Q: What is the target?

A: An RNase H type-1 domain-containing protein from unclassified Caudoviricetes, possibly just one domain of it.

Q: Here is the target: MIRSFSKSGSTSMLTDKEKAFNSYCLTNKEVSYNLMRIEMAVVQMSYYCNRSSDVTLTTDSSEVLDAIYTVLTNEGFKYSFNLPNKVLTISIF

And the starting minibinder: DQEEAKKVLKELDKLFEKNFDRIWDQIQRIKKSDSSKEEKIAFVDKARDELRKSFDKFYKKHGKKMSPLVKKLFELAYNFLFRLLRLMRKPIEQ

Computed backbone of the complex, before any changes:
Amino acid sequence: MIRSFSKSGSTSMLTDKEKAFNSYCLTNKEVSYNLMRIEMAVVQMSYYCNRSSDVTLTTDSSEVLDAIYTVLTNEGFKYSFNLPNKVLTISIF
Amino acid sequence: DQEEAKKVLKELDKLFEKNFDRIWDQIQRIKKSDSSKEEKIAFVDKARDELRKSFDKFYKKHGKKMSPLVKKLFELAYNFLFRLLRLMRKPIEQ
């Protein structure tokens, strides 16, 4: 889970970092929407033991992509993006 | 089981998208509003009630057919949207 990718990913309480990130999500619709779709895809990838998952993003905005890449990089995911089709491929190995 | 989960997951995606778009619009309206603090809080509380009712309706319709995966994703989607409304409410209270 993206919000729980941090050290407190299994906890029910939000840290100050998670609260600040949640506040950022209130200011950027496409970041928040696509990050949640990515988190759902990651949960499904883990459940089905798939090596990777594809998520078609709602935008190719460089601002949104940079925010998404920052989160994925910080959480240790590998990823690639197919710009013409707006498809993000995510893997955990 | 896998086919059933995929079917319900498509409906869950629609539920999330519908509620996300509605909640986003509600958040923008609160930000732009000249309403009193108390009126903004009441509006957010109403939005949270609408969110709960929407997800309760989905659970009533699909709950017996939800796999553990679908239940986890359902809770994840609900908690995310609830948290957005909670985060909006807190600054208004202060």
């Amino acid at each position: 889970m993206i919000r729980s990718f941090s050290k407190s990913g299994s906890t029910s309480m939000l840290t100050d970092k998670e609260k600040a990130f949640n506040s950022y999500c209130l200011t950027n619709k496409e970041v928040s929407y696509n990050l949640m779709r990515i988190e759902m895809a990651v949960v499904q990838m883990s459940y089905y033991c798939n090596r990777s998952s594809d998520v078609t993003l709602t935008t190719d905005s460089s601002e949104v992509l940079d925010a998404i890449y920052t989160v994925l990089t910080n959480e240790g995911f590998k990823y690639s993006f197919n710009l013409p089709n707006k498809v993000l491929t995510i893997s955990i190995f | 089981d896998q086919e059933e989960a995929k079917k319900v997951l498509k409906e869950l995606d629609k539920l999330f998208e519908k509620n996300f778009d509605r909640i986003w619009d509600q958040i923008q309206r609160i930000k732009k509003s000249d309403s009193s603090k108390e009126e903004k809080i009441a509006f957010v509380d109403k939005a949270r009630d609408e969110l709960r009712k929407s997800f309760d309706k989905f659970y009533k319709k699909h709950g017996k057919k939800m796999s553990p995966l679908v239940k986890k994703l359902f809770e994840l989607a609900y908690n995310f949207l609830f948290r957005l409304l909670r985060l909006m409410r807190k600054p208004i209270e202060q």

Where do they meet?

A: Binder helices 1 and 3 cover a mostly helical target surface from Leu26 to Tyr48. None of these binders has been made or tested; structures and binding effects alike are predictions. Substituted residues are the binder's and their partners the target's. The parent is the best design so far.

Q: Gln2 has no steady partner, Glu17 grazes Tyr33, and Lys31 brushes Leu26 and Thr27. Are Gln2Met, Glu17Leu and Lys31Ile tolerated together?

A: No, predicted affinity drops. Leu17 rests against Tyr33, but Met2 and Ile31 lack steady contacts and the binder shifts. No single substitution can be blamed.

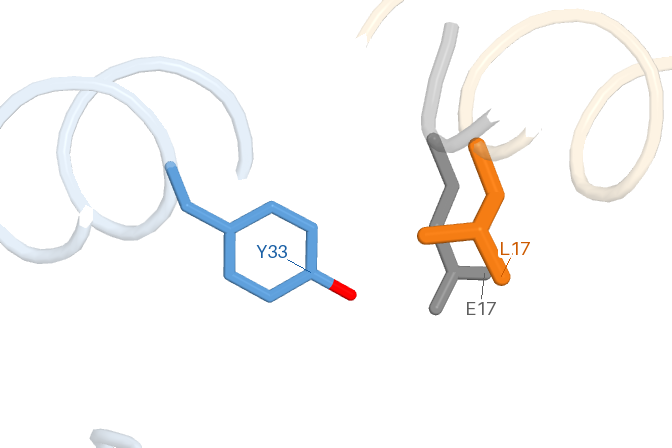
Glu17Leu beside Tyr33, with the old side chain gray, the new one orange and target residues blue. Throughout, dashed lines are the polar contacts of just the one model drawn; the text goes by what most predictions agree on, which may be fewer bonds.

Q: Asp21 forms a salt bridge with Lys29. Does Asp21Ser bring stronger binding?

A: Yes, stronger binding is predicted, and this becomes the parent. The bridge disappears, as does binder Leu84's contact with Leu26. Exposed salt bridges often contribute little, but the contacts don't explain the gain.

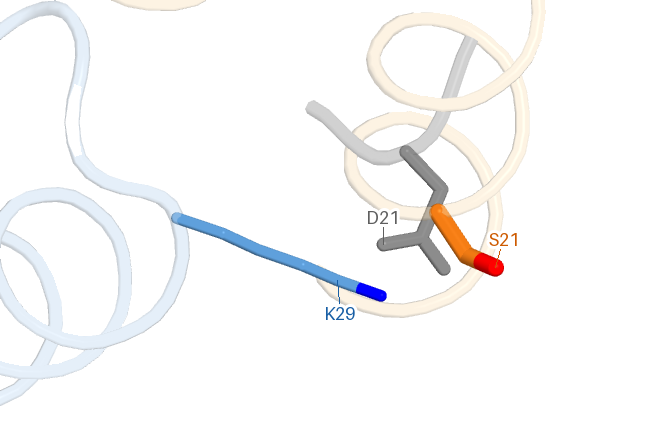
Asp21Ser beside target Lys29.

Q: Phe16 lies against Tyr33 and Met36. How does Phe16Arg alter the interaction?

A: The predicted interaction is greatly diminished, with no reliable placement of the binder. This parent may depend on the ring's nonpolar packing.

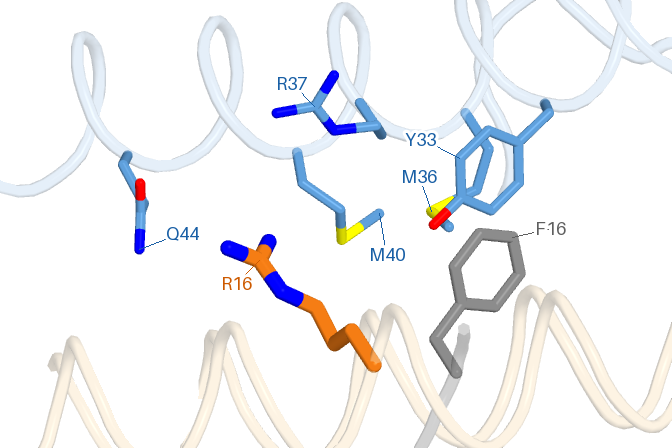
Phe16Arg with target Tyr33, Met36, Arg37 and Met40.

Q: Leu69 nestles among Val43, Gln44, Tyr47 and Tyr48. Does Leu69Pro favour binding or disfavour it?

A: The prediction strongly disfavours it. Pro69 keeps only Tyr47, though binder Arg83 gains a hydrogen bond to Phe5's backbone. Proline probably fills the site poorly and may strain helix 3.

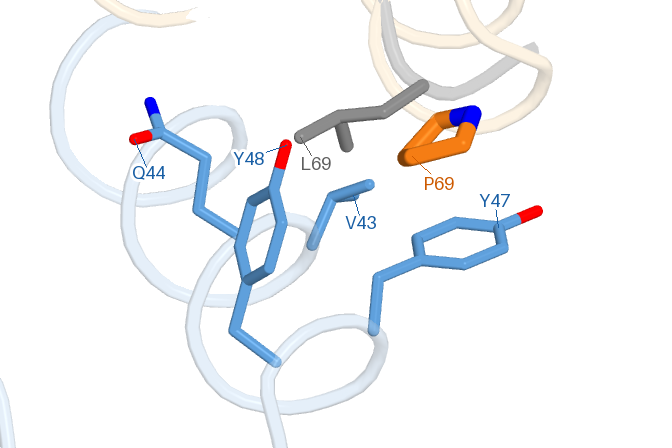
Leu69Pro with target Val43, Gln44, Tyr47 and Tyr48.

Q: Leu73 contacts Met40, Val43 and Gln44. Is Leu73Phe an upgrade or a downgrade?

A: A large predicted downgrade. No dependable complex emerges; a rigid ring may suit this spot less well than leucine.

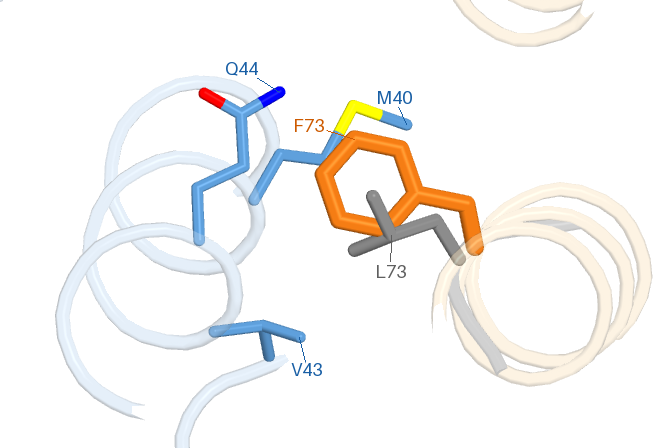
Leu73Phe with target Met40, Val43 and Gln44.

Q: Leu76 skims Met36, Glu39 and Val43, while Arg52 and Pro91 have no steady partners. Are Arg52Gln, Leu76Ala and Pro91Glu tolerated?

A: Yes, predicted affinity even improves, and all three carry forward. Ala76 grazes Val43, Glu91 grazes Leu26, and Gln52 stays free. The binder shifts: its Phe20 gains Ser32 and Met36 and its Trp24 gains Leu26, while its Phe16 leaves Tyr33 and Met36 and its Leu73 leaves Gln44. Smaller Ala76 may permit this reseating, but its effect isn't isolated.

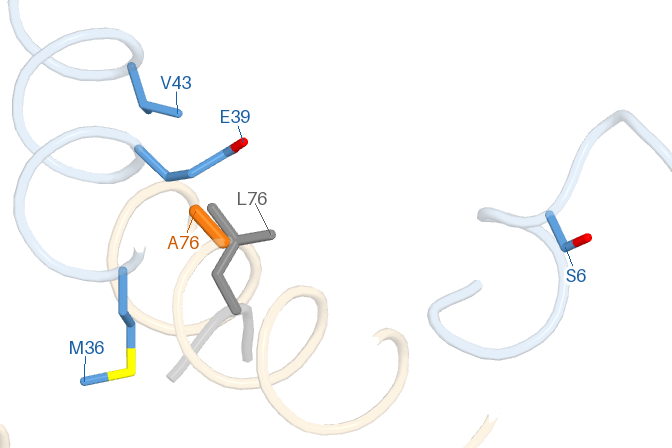
Leu76Ala with target Met36, Glu39 and Val43.

Q: Phe55 has no steady partner, Leu73 meets Met40 and Val43, and Ala76 grazes Val43. Do Phe55Leu, Leu73Met and Ala76Ile strengthen binding?

A: No, modelled binding weakens sharply. Met73 meets Met40 and Gln44, and Ile76 meets Glu39 and Val43, but binder Phe20, Trp24 and Lys72 lose contacts. Added bulk at 76 may unseat the helices, or Leu55 may disturb the fold.

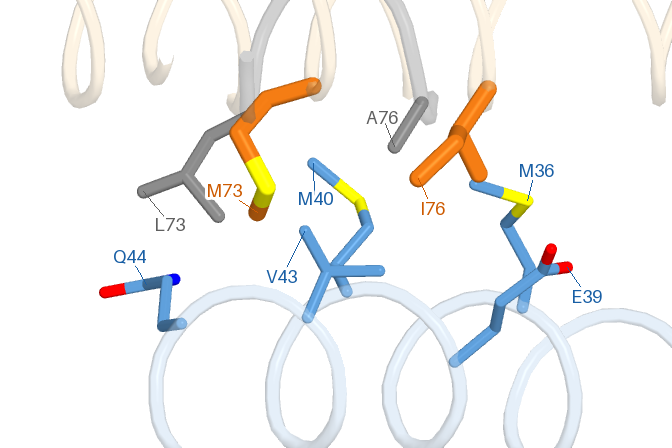
Leu73Met and Ala76Ile with target Glu39, Met40, Val43 and Gln44.

Q: Phe16 now touches Met40, Glu17 grazes Tyr33, and Pro68 touches Tyr47. How do Phe16Arg, Glu17Asp and Pro68Glu alter the interaction?

A: The predicted interaction is enhanced, making this the parent. Arg16 lies along Met36 and Met40, Asp17 rests on Tyr33 and hydrogen-bonds to it, and Glu68 keeps Tyr47. Arginine fared badly earlier, so the shifted binder or the accompanying substitutions probably accommodate it.

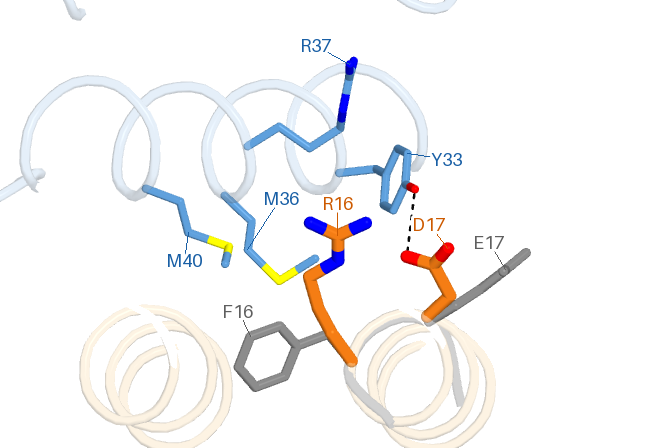
Phe16Arg and Glu17Asp with target Tyr33, Met36, Arg37 and Met40.

Q: Leu87 sits against the target's Phe21 and Asn22. Does Leu87Ile favour binding or disfavour it?

A: Neither, the prediction suggests, so the parent stays. Ile87 keeps those partners and adds Leu26; either greasy isomer seems to serve.

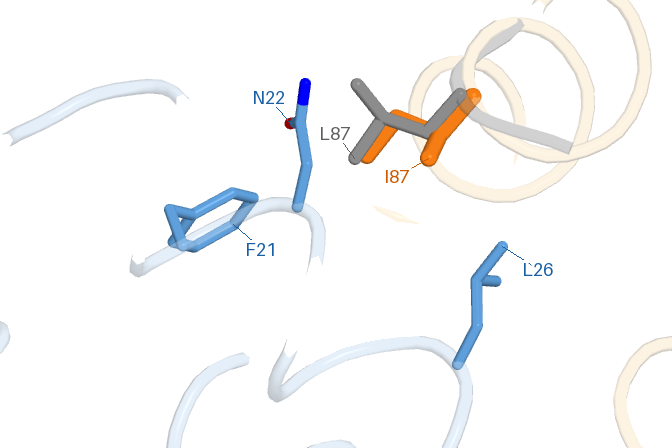
Leu87Ile with target Phe21, Asn22 and Leu26.

Q: Glu75 and Glu93 have no steady partners. Is combining Glu75Asp and Glu93Ala with that same Leu87Ile an upgrade or a downgrade?

A: A sideways move in predicted binding. Ile87 again adds Leu26, and binder Ala76 reaches Met40. Asp75 and Ala93 remain uninvolved, which may explain the indifference.

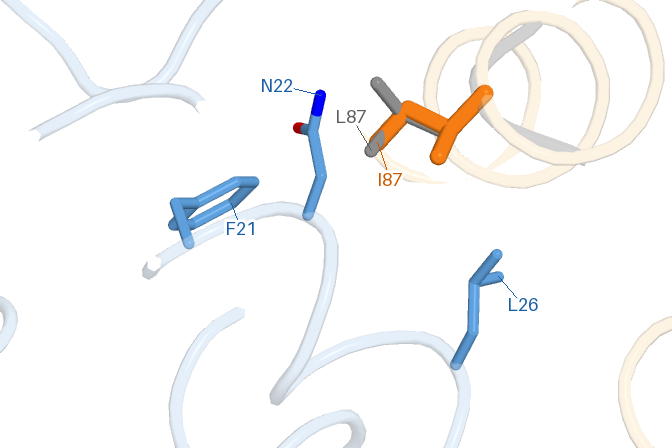
Leu87Ile with target Phe21, Asn22 and Leu26.

Q: Leu15 makes no lasting target contact. Is Leu15Val tolerated?

A: Yes, with predicted affinity about unchanged, though it isn't kept. Binder Leu87 picks up Leu26, while Val15 stays off the interface, where a modest trim probably matters little.

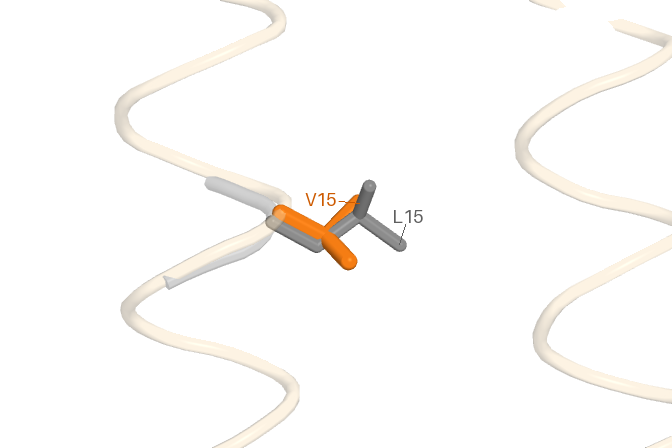
Leu15Val, with no target residue near enough to draw.

Q: Leu73 meets Met40 and Val43; Phe80 meets Phe21, Ser32, Leu35 and Met36; Arg83 meets Phe21. Do Leu73Phe, Phe80His and Arg83Gln strengthen binding?

A: No, predicted binding is far weaker. Phe73 adds Gln44 and Gln83 keeps Phe21. His80 hydrogen-bonds to Ser32 and Glu39 but loses Phe21, and binder Trp24 and Leu69 shed contacts. A polar ring may suit this greasy patch poorly, though Leu73Phe was already damaging alone.

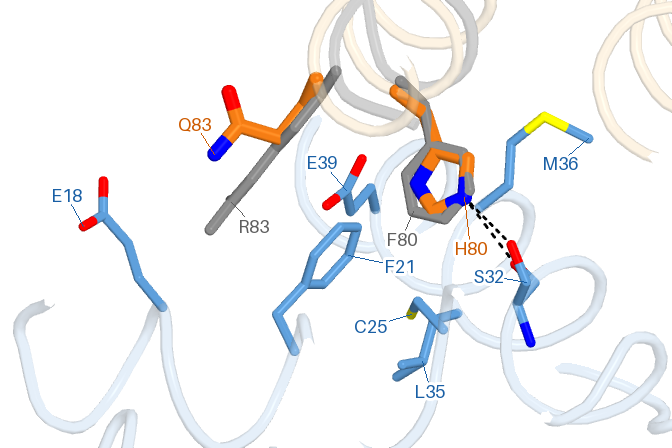
Phe80His and Arg83Gln with target Phe21, Ser32, Leu35, Met36 and Glu39.

Q: Met88 only brushes Leu26. How does Met88Ala alter the interaction?

A: It leaves the predicted interaction essentially unaltered, and the parent stands. Ala88 still brushes Leu26, and binder Arg83 hydrogen-bonds to Phe5's backbone. The long side chain seems dispensable.

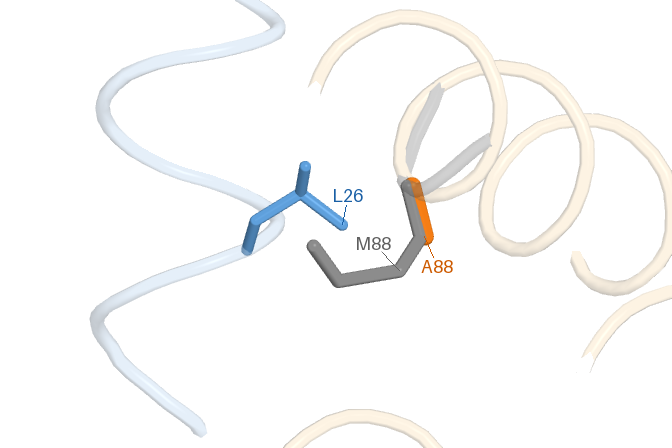
Met88Ala beside target Leu26.

Q: Arg16 lies along Met36 and Met40, Lys72 touches Tyr47, and Glu91 grazes Leu26. Do Arg16Trp, Lys72Gln and Glu91Pro favour binding or disfavour it?

A: They strongly disfavour it in the prediction, which yields no trustworthy arrangement. Tryptophan might crowd the methionines, but the other substitutions could contribute.

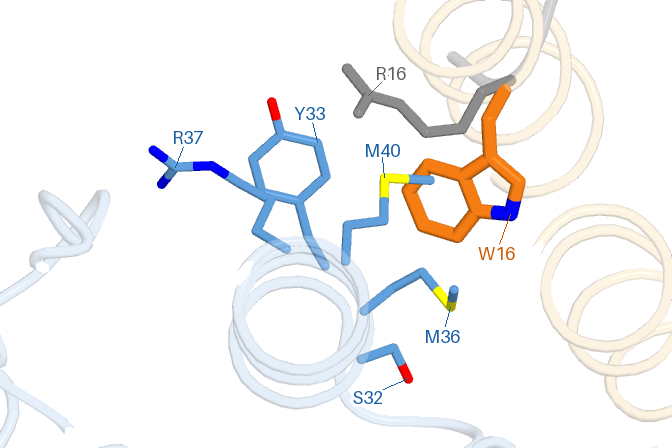
Arg16Trp with target Tyr33, Met36, Arg37 and Met40.

Q: Ser21 lightly touches Lys29, with Arg16 and Lys72 placed as before. Are Arg16Lys, Ser21Met and Lys72Ile an upgrade or a downgrade?

A: Neither; predicted binding is similar, and the parent stays. Lys16 keeps both methionines, plausibly because its flexible stem resembles arginine's. Met21 leans on Lys29, and Ile72 adds Val43 while binder Leu73 loses it.

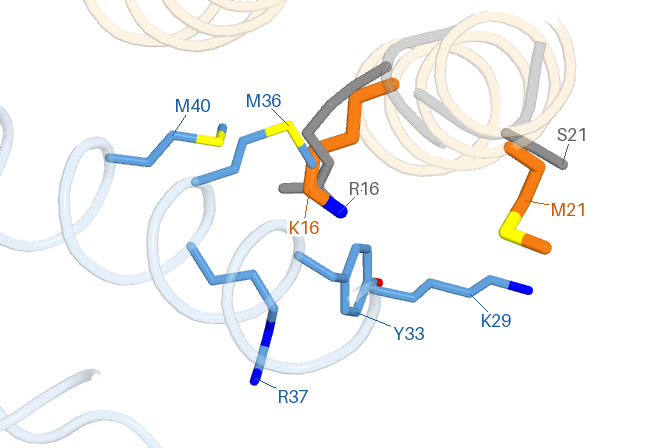
Arg16Lys and Ser21Met with target Lys29, Tyr33, Met36 and Met40.

Q: Asp17 hydrogen-bonds to Tyr33, Leu69 meets Gln44, Tyr47 and Tyr48, and Phe80 covers Phe21, Ser32, Leu35 and Met36. Are Asp17Leu, Leu69Phe and Phe80Lys tolerated?

A: No, much predicted affinity is lost, and the binder sits differently. Leu17 meets Tyr33, Met36 and Arg37; Phe69 meets Ile2, Val43 and Tyr47. Lys80 touches Ser6 and forms a salt bridge with Glu39. Abandoning the greasy patch is a plausible cause, though not isolated.

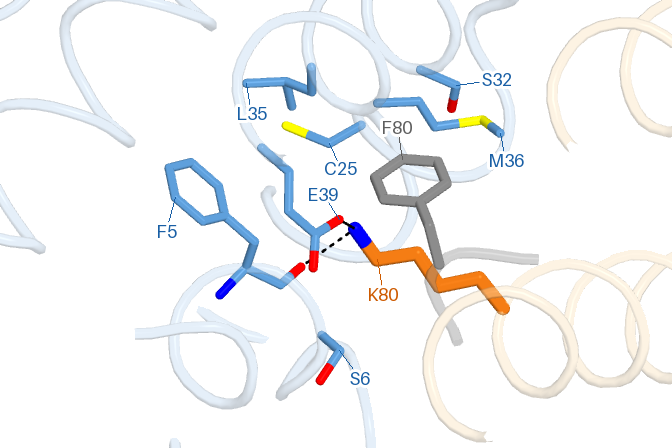
Phe80Lys with target Ser6, Ser32, Leu35, Met36 and Glu39.

Q: Asp17 bonds to Tyr33, Ala76 touches Val43, and Leu81 touches Met36. Do Asp17Asn, Ala76Gly and Leu81Val strengthen binding?

A: No, predicted binding falls steeply, and the binder's position becomes uncertain. Glycine and valine form helices less readily and offer less surface, so helix 3 may suffer; losing Asp17's charge could also matter.

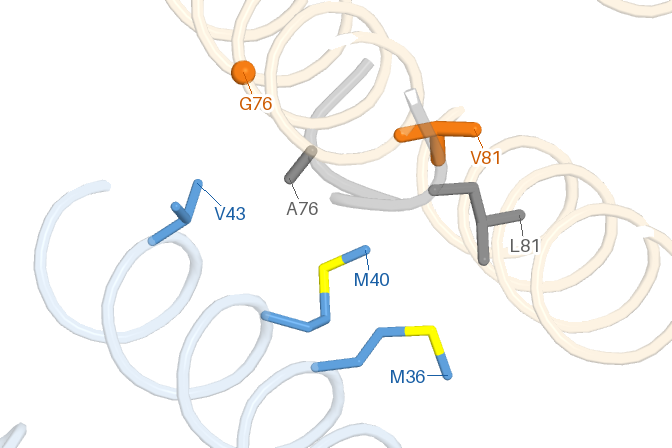
Ala76Gly and Leu81Val with target Met36, Met40 and Val43.

Q: Phe20 spans Lys29, Ser32, Tyr33 and Met36. How does Phe20Met alter the interaction?

A: The predicted interaction is greatly diminished. Met20 keeps only Ser32 and Met36, and the binder shifts. The broad ring is probably needed to cover Lys29 and Tyr33 as well.

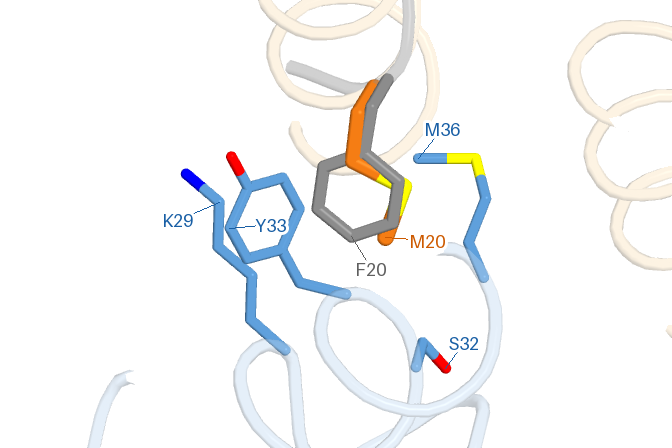
Phe20Met with target Lys29, Ser32, Tyr33 and Met36.

Q: Which design is best overall?

A: The variant carrying Phe16Arg, Glu17Asp, Asp21Ser, Arg52Gln, Pro68Glu, Leu76Ala and Pro91Glu. Its modelled interface is confident, and it is predicted to bind far better than the start.

Its sequence: DQEEAKKVLKELDKLRDKNFSRIWDQIQRIKKSDSSKEEKIAFVDKARDELQKSFDKFYKKHGKKMSELVKKLFEAAYNFLFRLLRLMRKEIEQ

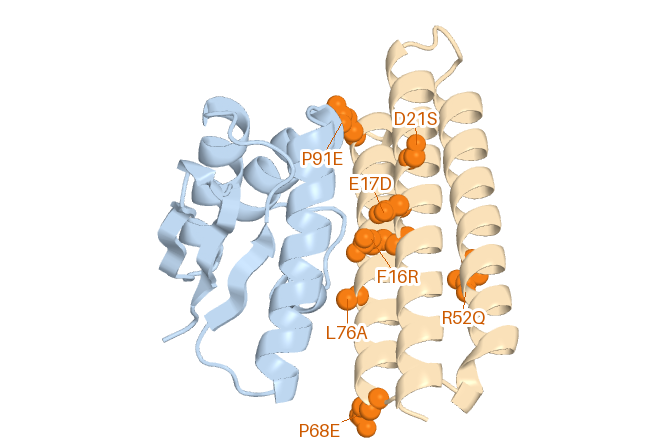
The final complex, target pale blue and binder pale orange, with side chains that differ from the start as orange spheres.

Q: What does this target want from a binder?

A: The predictions favour a nonpolar core: aromatic Phe20 across the target's Lys29, Tyr33 and Met36, Leu69 against Tyr47 and Tyr48, and Leu73 against Met40 and Val43. Binder Trp24 covers Leu26 through Lys29 but is never varied.

Less certainly, since the evidence comes from combined substitutions, they favour Phe80 on the target's Phe21, Leu35 and Met36, small Ala76, and long, flexible Arg16 or Lys16 alongside an Asp17 that bonds to Tyr33. Binder positions 15, 87 and 88 tolerate the nonpolar swaps tried, and serine outdoes aspartate at 21.

They argue against methionine at 20, proline at 69 and phenylalanine at 73, and probably against polar residues at 80, even ones that gain hydrogen bonds or a salt bridge.